Q: What are the target and the starting design?

A: The target is a bacterial DUF3781 domain-containing protein, possibly just one domain of it, and the binder is a nanobody. Computation, not experiment, supplies every structure and binding outcome here.

Q: Here are the sequences.

Target: MNADHELLKNLDRLHTTELGIKRIKRNLSLDTDNVVDWCKTEINSANAVIIRNGKNWYVNVDNCIITINAYSYTIITAHKEN

Starting nanobody: QVQLQESGGGLVQAGGSLRLSCAASGRTSSLRAMGWFRQAPGKEREFVTAISRSGGFTNYADSVKGRFTISRDNAKNTAYLQMNSLKPEDTAVYYCAGQGRRSPGSPLRETYWGQGTQVTVSS

Structure prediction before any mutation:
């Protein structure tokens, strides 16, 4: 019930790995200096849909899907929706 | 102010199929995602599936992948859940859920719920 409150309240805990940065930039063709900040902005969008399924959050916004581990707050990947 | 009404629940034999519908009314222009949760007696409510407004993003609990399919018809403001290869462990009250657009500057968002429809799968 409070699922998206928890993620939105804890955006500062978000992080990813060097491989995660490369994967997200490739998947989305991003040209940004800070992939994690880009993800935080997208997640905080009023139009973002946030779903908890199993151990992950799935955020759908701007034709993108961002996958986040709900326990570690690691951004696993992001990619364009079909 | 979105109201959700489920229909299509009932009794079915194991291996059978059932189709649930969830009609949304009210301020449906703010409705982004729709989905289904279920609650079996003595258990917590669990996520089943969700679909984005465009239909381009669908997500399924592992326990139902390959057997259940979510779809939506935005002209009718209705989501559908096709349930195939039903098992006794699928027995639960199924709740339609909707997620609206979040107000700017606010972390608070309303999740809308239907009253639920019973699905019973006999062996």
């Amino acid at each position: 019930m409070n699922a998206d409150h928890e993620l939105l309240k804890n955006l500062d805990r978000l992080h990813t790995t060097e491989l995660g940065i490369k994967r997200i930039k490739r998947n989305l063709s991003l040209d940004t200096d800070n992939v994690v900040d880009w993800c935080k902005t997208e997640i905080n969008s009023a139009n973002a849909v946030i779903i908890r399924n199993g151990k992950n959050w799935y955020v759908n916004v701007d034709n993108c899907i961002i996958t986040i581990n709900a326990y570690s707050y690691t951004i696993i990947t992001a990619h364009k929706e079909n | 102010q979105v109201q959700l009404q489920e229909s299509g629940g009932g009794l079915v034999q194991a291996g059978g199929s059932l189709r649930l519908s969830c009609a949304a009314s009210g301020r449906t222009s703010s409705l982004r995602a729709m989905g289904w949760f279920r609650q079996a007696p003595g258990k917590e409510r669990e996520f089943v599936t969700a679909i984005s407004r465009s239909g381009g993003f669908t997500n399924y609990a592992d326990s139902v992948k390959g057997r259940f399919t979510i779809s939506r018809d935005n002209a009718k403001n209705t989501a559908y859940l096709q349930m195939n290869s039903l098992k006794p462990e699928d027995t639960a009250v199924y709740y339609c859920a909707g997620q609206g657009r979040r107000s700017p500057g606010s972390p608070l968002r309303e999740t809308y719920w239907g009253q639920g429809t019973q699905v019973t799968v006999s062996s």

How do the two sit together?

A: Residues are numbered sequentially along each chain, without an antibody scheme. The nanobody's Ala33, Phe47, Ala50 and Phe57 cover a strand surface formed by target Val49, Ile51, Tyr58, Asn60 and Ile65, while binder Asn59 and Tyr60 hydrogen-bond to target Asn53. In CDR3, Gln99, Arg101 and Arg102 follow the target stretch from Asn44 to Ile50, and Pro107, Leu108 and Arg109 reach target Asp4 and His5, near the N-terminus.

Q: Trial 1 combines F57L in CDR2 with R102I in CDR3. What happens?

A: The pair is predicted to be strongly deleterious, leaving no reliable pose. Binder Phe57 originally lies against target Ile51, Tyr58, Asn60 and Ile65, and Arg102 hydrogen-bonds to target Asn44, Ser45 and Ala46. An aromatic ring and a polar side chain go at once, so this trial cannot apportion blame.

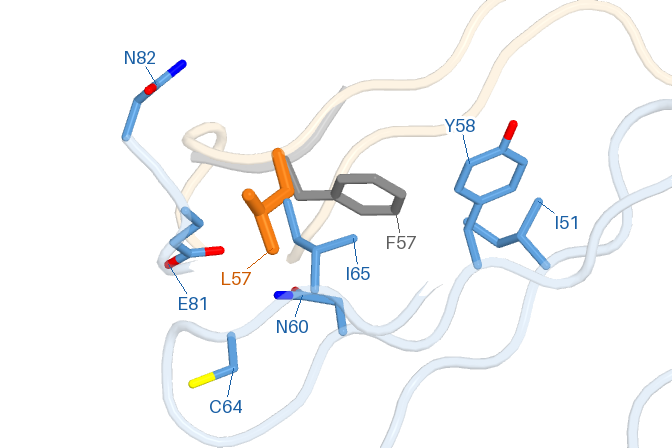
F57L laid onto the earlier pose near target Ile51, Tyr58, Asn60 and Ile65, with the old side chain gray, the new one orange and target residues blue. The close-ups each come from a single predicted structure, whose polar contacts are dashed; the description keeps to bonds found in a majority of the models.

Q: Trial 2 pairs A33F in CDR1 with R102Y. How does it fare?

A: It is far less likely to bind, by the model, and has no dependable placement. Phenylalanine may be too large where binder Ala33 meets target Val49, and tyrosine may not reproduce Arg102's hydrogen bonds. Either or both could be responsible.

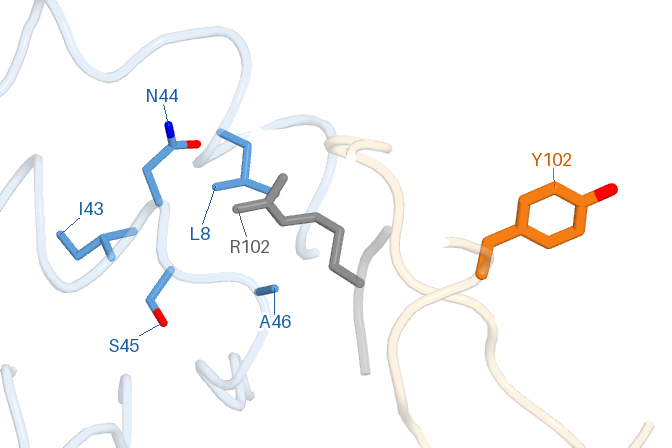
R102Y laid onto the earlier pose near target Asn44, Ser45 and Ala46.

Q: What about F57L alone, in trial 3?

A: Predicted affinity decreases sharply, again without a trustworthy pose. Leucine is hydrophobic too, so the broad, flat ring probably matters for spanning target Ile51, Tyr58, Asn60 and Ile65. This substitution could account for trial 1 by itself, leaving the effect of R102I unknown.

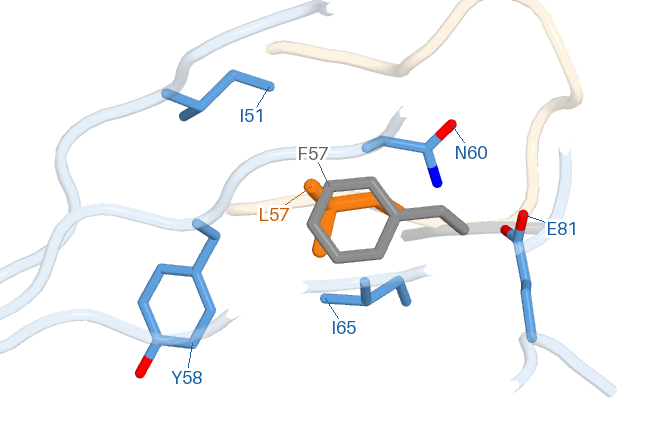
F57L with target Ile51, Tyr58, Asn60 and Ile65.

Q: Trial 4 makes P107Y and R109F, both in CDR3. What is the result?

A: A predicted gain, and this becomes the best design so far. Binder Pro107 offered a backbone hydrogen bond to target His5, whereas tyrosine rests against His5 and the helix residues Leu8 and Lys9. Position 109 gives up its salt bridge to target Asp4 and its bond to the Ala48 backbone, and meets Leu8 and Ile50 instead. Covering this nonpolar patch seems worth more than the lost bonds, though the credit cannot be divided.

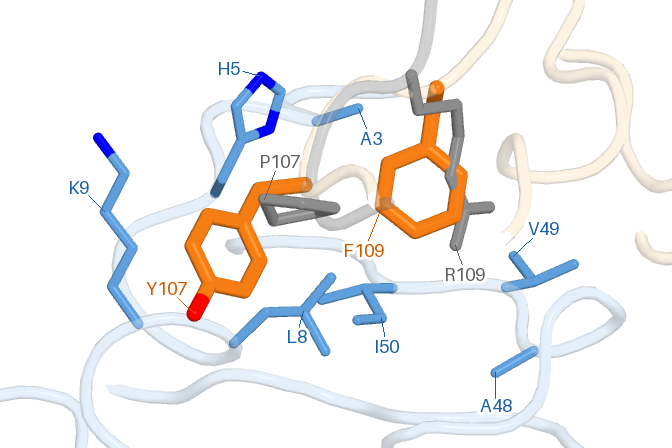
P107Y and R109F with target His5, Leu8, Lys9 and Ile50.

Q: How does G35R, in CDR1, do in trial 5?

A: It is predicted to be very harmful, and no convincing complex emerges. Binder Gly35 only grazes target Met1. A long, charged side chain probably finds no room here, either within the nanobody or against the target.

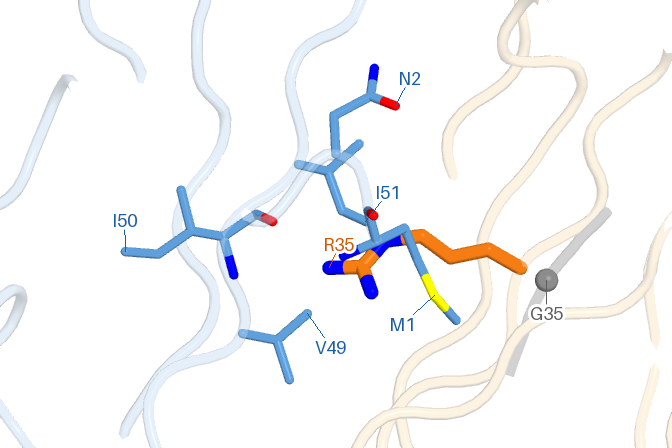
G35R laid onto the earlier pose near target Met1, Val49, Ile50 and Ile51.

Q: Trial 6 introduces R32K in CDR1 and Q99K in CDR3. What follows?

A: Predicted affinity decreases. Binder Lys32 hydrogen-bonds to target Asn47, which arginine only brushed. Lys99 keeps the bond to the target's Ile50 backbone and adds a salt bridge to Asp4, but loses glutamine's contact with Met1 and Val49. The new polar links apparently do not make up for what is lost.

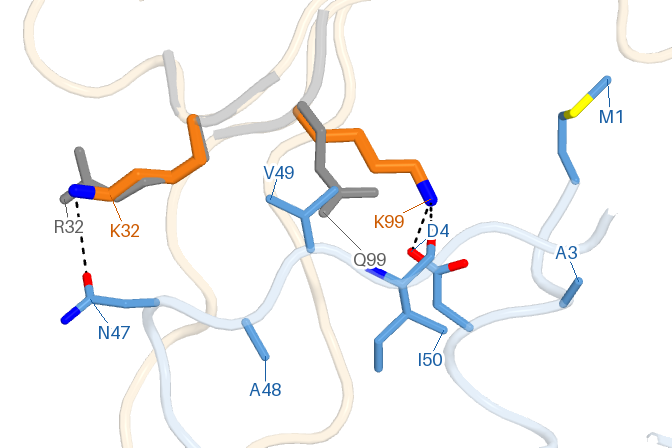
R32K and Q99K with target Asp4, Asn47, Val49 and Ile50.

Q: And A50S in CDR2 with L108F in CDR3, in trial 7?

A: Together they bring a large predicted loss. Binder Ala50 sits against target Ile51, but serine hardly reaches it, and Phe57 loses contact with target Asn60. Phe108 meets target His5 much as leucine did. A hydroxyl beside a hydrophobic surface is a plausible culprit, although it is not tested alone.

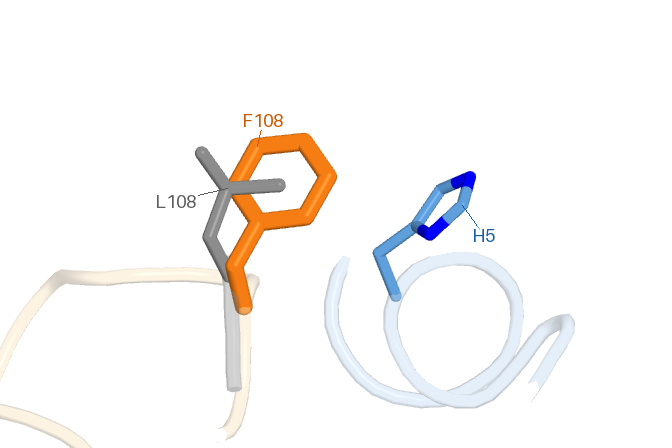
L108F with target His5.

Q: Trial 8 is N59F, in CDR2. What does the model say?

A: The variant is much less likely to bind, by the model. Binder Asn59 hydrogen-bonds to target Asn53, while phenylalanine leaves that partner for Ile51, Tyr58 and Ile65. Binder Ala50 and Phe57 both lose Ile51, and Phe47 loses Asn53. The ring appears to displace its neighbours as well as removing a polar anchor.

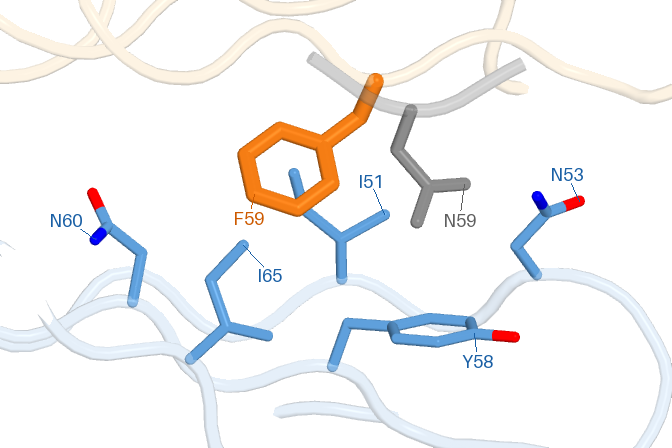
N59F with target Ile51, Asn53, Tyr58 and Ile65.

Q: What comes of S103L, in CDR3, in trial 9?

A: It is predicted to be beneficial and joins the trial 4 substitutions in the best design so far. Neither serine nor leucine touches the target consistently. Binder Arg102 gains contact with target Asn44, while Ser54 loses its hydrogen bond to target Glu81. An effect on loop shape is possible, but the contacts do not really explain the result.

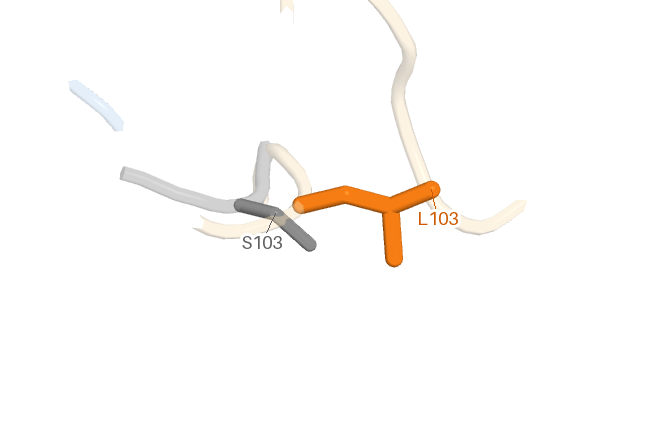
S103L, with no target residue close enough to be drawn.

Q: Trial 10 takes Q99K without R32K. How does that go?

A: By itself, it is predicted to be deleterious. In the best design so far, binder Gln99 bonds to the backbones of target Met1 and Ala48. Lysine links to Asp4 and the Ile50 backbone instead, and binder Arg102 loses its contact with target Asn44 and its backbone pairing with Ala46. The salt bridge may come at the cost of unsettling CDR3.

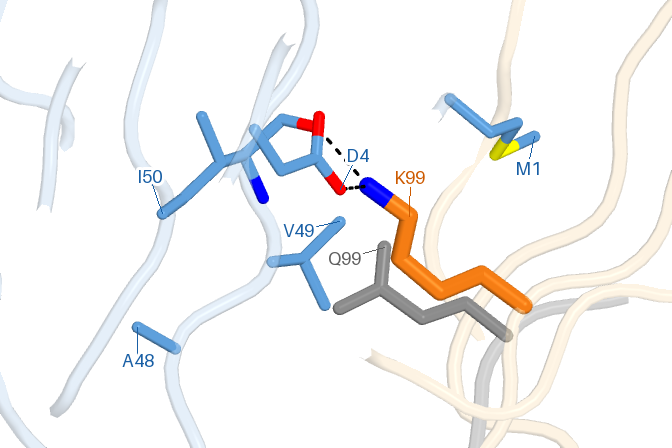
Q99K with target Met1, Asp4, Ala48 and Ile50.

Q: Trial 11 puts G56K into CDR2. What is the outcome?

A: Predicted affinity decreases steeply, and the binder cannot be placed with any certainty. Its Gly56 just skims target Glu81 and Asn82. Although lysine might complement the glutamate, the loop may need glycine's small size or its freedom to adopt unusual backbone angles.

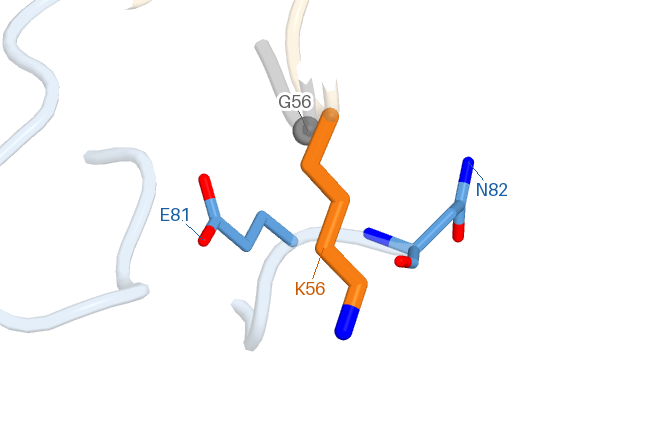
G56K laid onto the earlier pose near target Glu81 and Asn82.

Q: What does A33V do in trial 12?

A: It is predicted to be harmful. Both side chains touch target Val49, but contacts shift elsewhere. Binder Arg32 and Arg102 gain bonds to the target backbone, while Gln99 loses target Met1 and Arg102 loses its Asn44 contact and Ala46 pairing. Even modest extra bulk seems to disturb the fit.

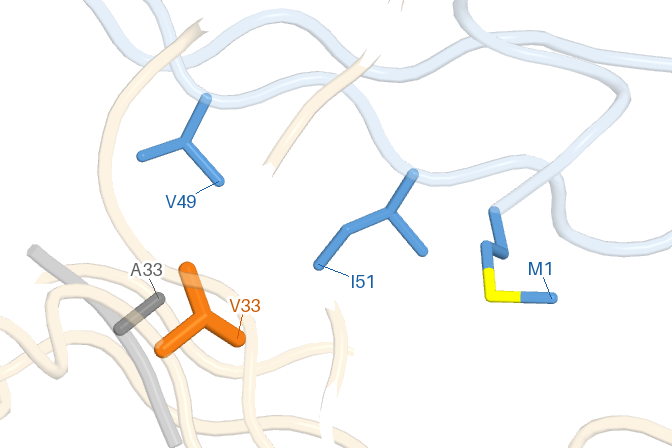
A33V with target Met1, Val49 and Ile51.

Q: And S54P, in CDR2, in trial 13?

A: This design is less likely to bind, by the model. Binder Ser54 lightly touches target Glu81, whereas proline sits loosely near Val49, Asn60 and Asn63. Binder Ser52 picks up target Val49 and Asn60, but Arg102 again loses its backbone pairing with Ala46. Proline's rigidity may reshape CDR2 and shift the whole binder.

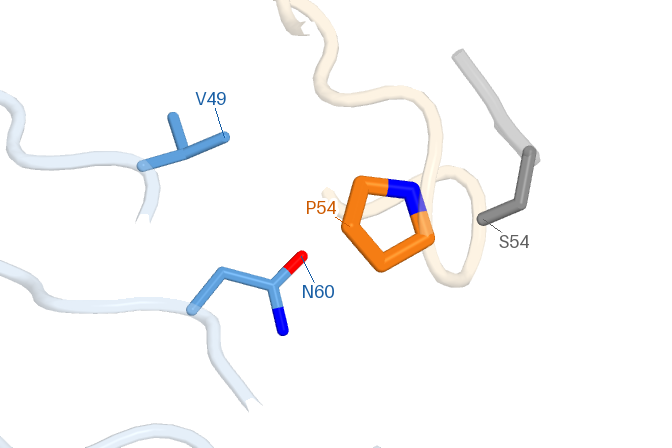
S54P with target Val49 and Asn60, the old binder laid onto the new pose.

Q: Trial 14 revisits CDR3 with F109L. What happens?

A: Predicted affinity increases, so Leu109 is carried forward with Leu103 and Tyr107. Phenylalanine contacts target Asp4, Leu8 and Ile50, while leucine contacts His5 and Ile50. Binder Phe57 and Gln99 now reach target Val49 and Tyr107 reaches Asp4, although Phe37 and Gln99 lose Met1. The smaller hydrophobic residue may let the surfaces settle closer.

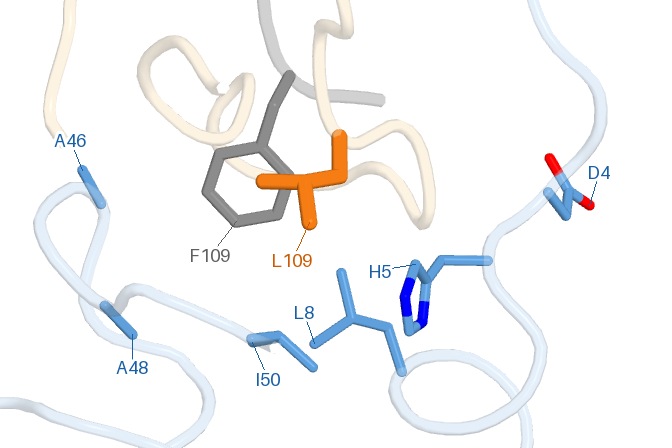
F109L with target Asp4, His5, Leu8 and Ile50.

Q: How do Y107R and L109Y fare together in trial 15?

A: They give a large predicted loss. Binder Arg107 keeps tyrosine's partners and adds a salt bridge to target Asp4, and Tyr109 adds contact with Leu8 and a bond to the Ala48 backbone. Elsewhere, Arg102 gains a bond to the target's Ser45 backbone but loses one to Asn44, Phe57 loses Val49, and Arg32 loses Asn47. Local gains seem to cost the wider fit, though neither substitution is isolated.

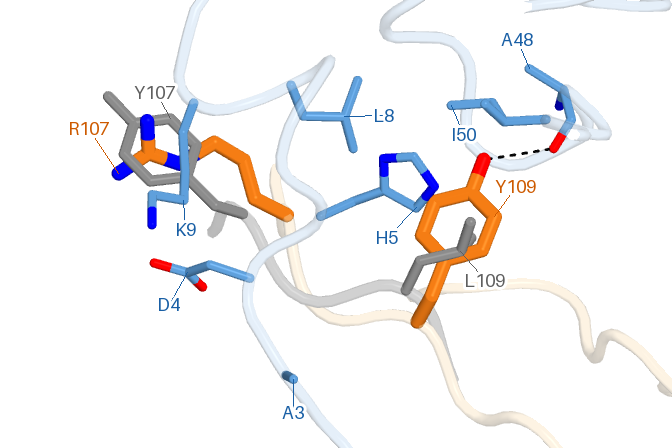
Y107R and L109Y with target Asp4, His5, Leu8, Ala48 and Ile50.

Q: Trial 16 is R101K, in CDR3. What is its effect?

A: It is predicted to be neutral and is not kept. Binder Arg101 hydrogen-bonds to target Asn47, while lysine keeps the charge but only brushes Ala46. That bond therefore seems dispensable.

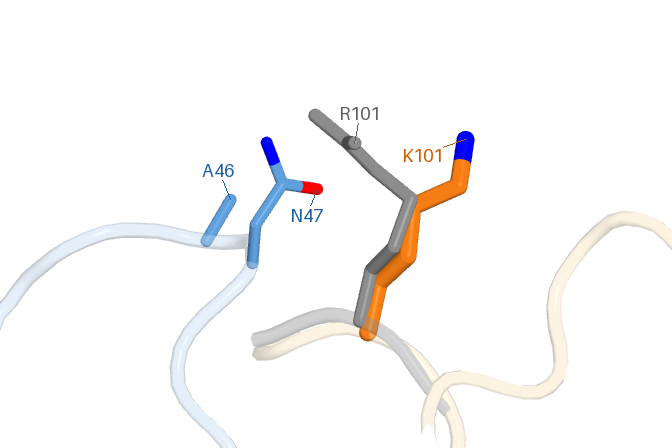
R101K with target Ala46 and Asn47.

Q: What about T111H, also in CDR3, in trial 17?

A: Predicted affinity is about unchanged, so threonine stays. Both residues make only glancing contact with target Asn2, suggesting a position at the rim of the interface.

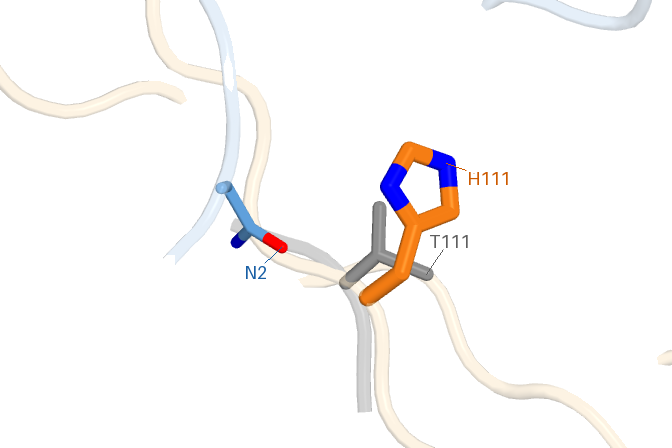
T111H with target Asn2.

Q: And T111R in trial 18?

A: That substitution is predicted to be harmless, but offers no advantage and is not adopted. Arginine skims target His5 as well as Asn2. It probably remains mostly in solvent, where its length and charge matter little.

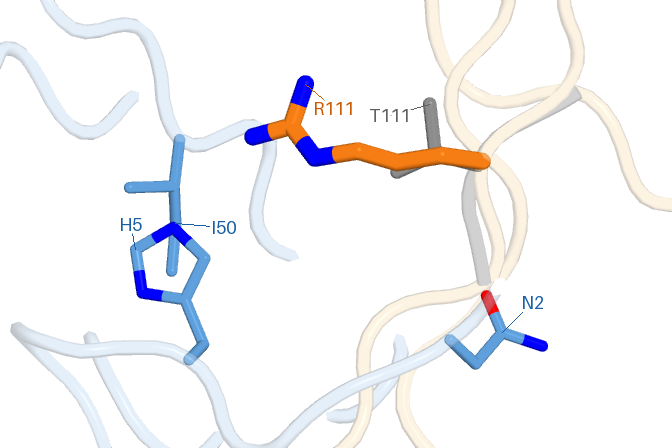
T111R with target Asn2, His5 and Ile50.

Q: Trial 19 makes Q99N. How does it turn out?

A: It is predicted to be strongly deleterious. Asparagine still touches target Val49 but, being one carbon shorter, loses the bond to the Ile50 backbone. Binder Phe57 loses target Val49 and Asn60, and Arg102 loses its bond to Asn44, despite new links from binder Ser52 and Ser54 to Glu81. Given the lysine results, this position appears to need both glutamine's reach and its neutral amide.

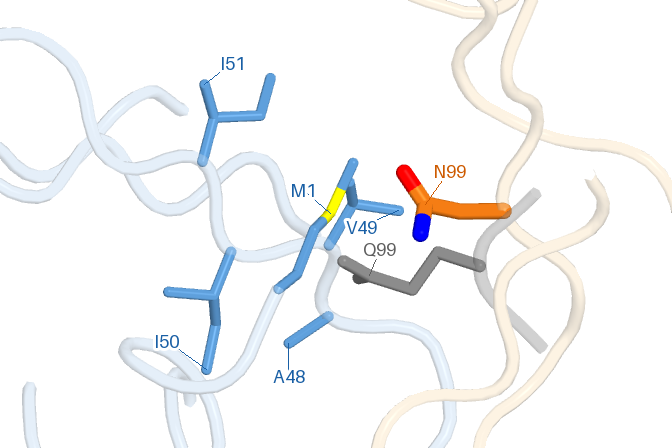
Q99N with target Ala48, Val49 and Ile50.

Q: Which design is best overall?

A: The one from trial 14, carrying S103L, P107Y and R109L relative to the start. It is far more likely to bind than the starting design, by the model, and its interface is predicted with confidence.

Final nanobody: QVQLQESGGGLVQAGGSLRLSCAASGRTSSLRAMGWFRQAPGKEREFVTAISRSGGFTNYADSVKGRFTISRDNAKNTAYLQMNSLKPEDTAVYYCAGQGRRLPGSYLLETYWGQGTQVTVSS

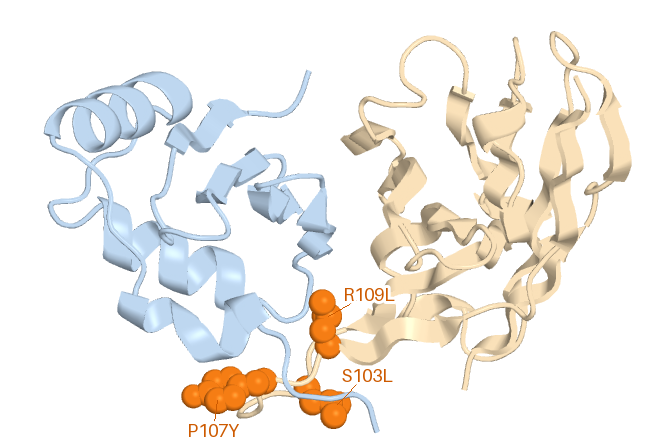
The whole final complex, with the target pale blue, the binder pale orange and side chains that differ from the start as orange spheres.

Q: What does this target want from a binder?

A: The predictions favor close nonpolar cover of the target's strand surface around Val49, Ile51 and Ile65, with aromatic Phe57, framework Phe47 and small alanines at binder positions 33 and 50. They favor polar anchors alongside: Asn59 for target Asn53, and Gln99 for the Ile50 backbone. Binder Arg102 holds target Asn44 and Ala46, and those contacts weaken in several predicted losses, though it is never substituted alone.

Around target His5, Leu8, Lys9 and Ile50, the predictions favor Tyr107 together with a compact hydrophobic residue at 109. Leu103 is predicted to help indirectly, while positions 101 and 111 tolerate the polar replacements tried.

The predictions argue against large, charged replacements for Gly35 and Gly56, extra bulk at 33, proline at 54, leucine at 57, a ring at 59, and lysine or asparagine at 99. Nor do they reward a salt bridge to target Asp4 for its own sake: every variant that adds one is a predicted loss.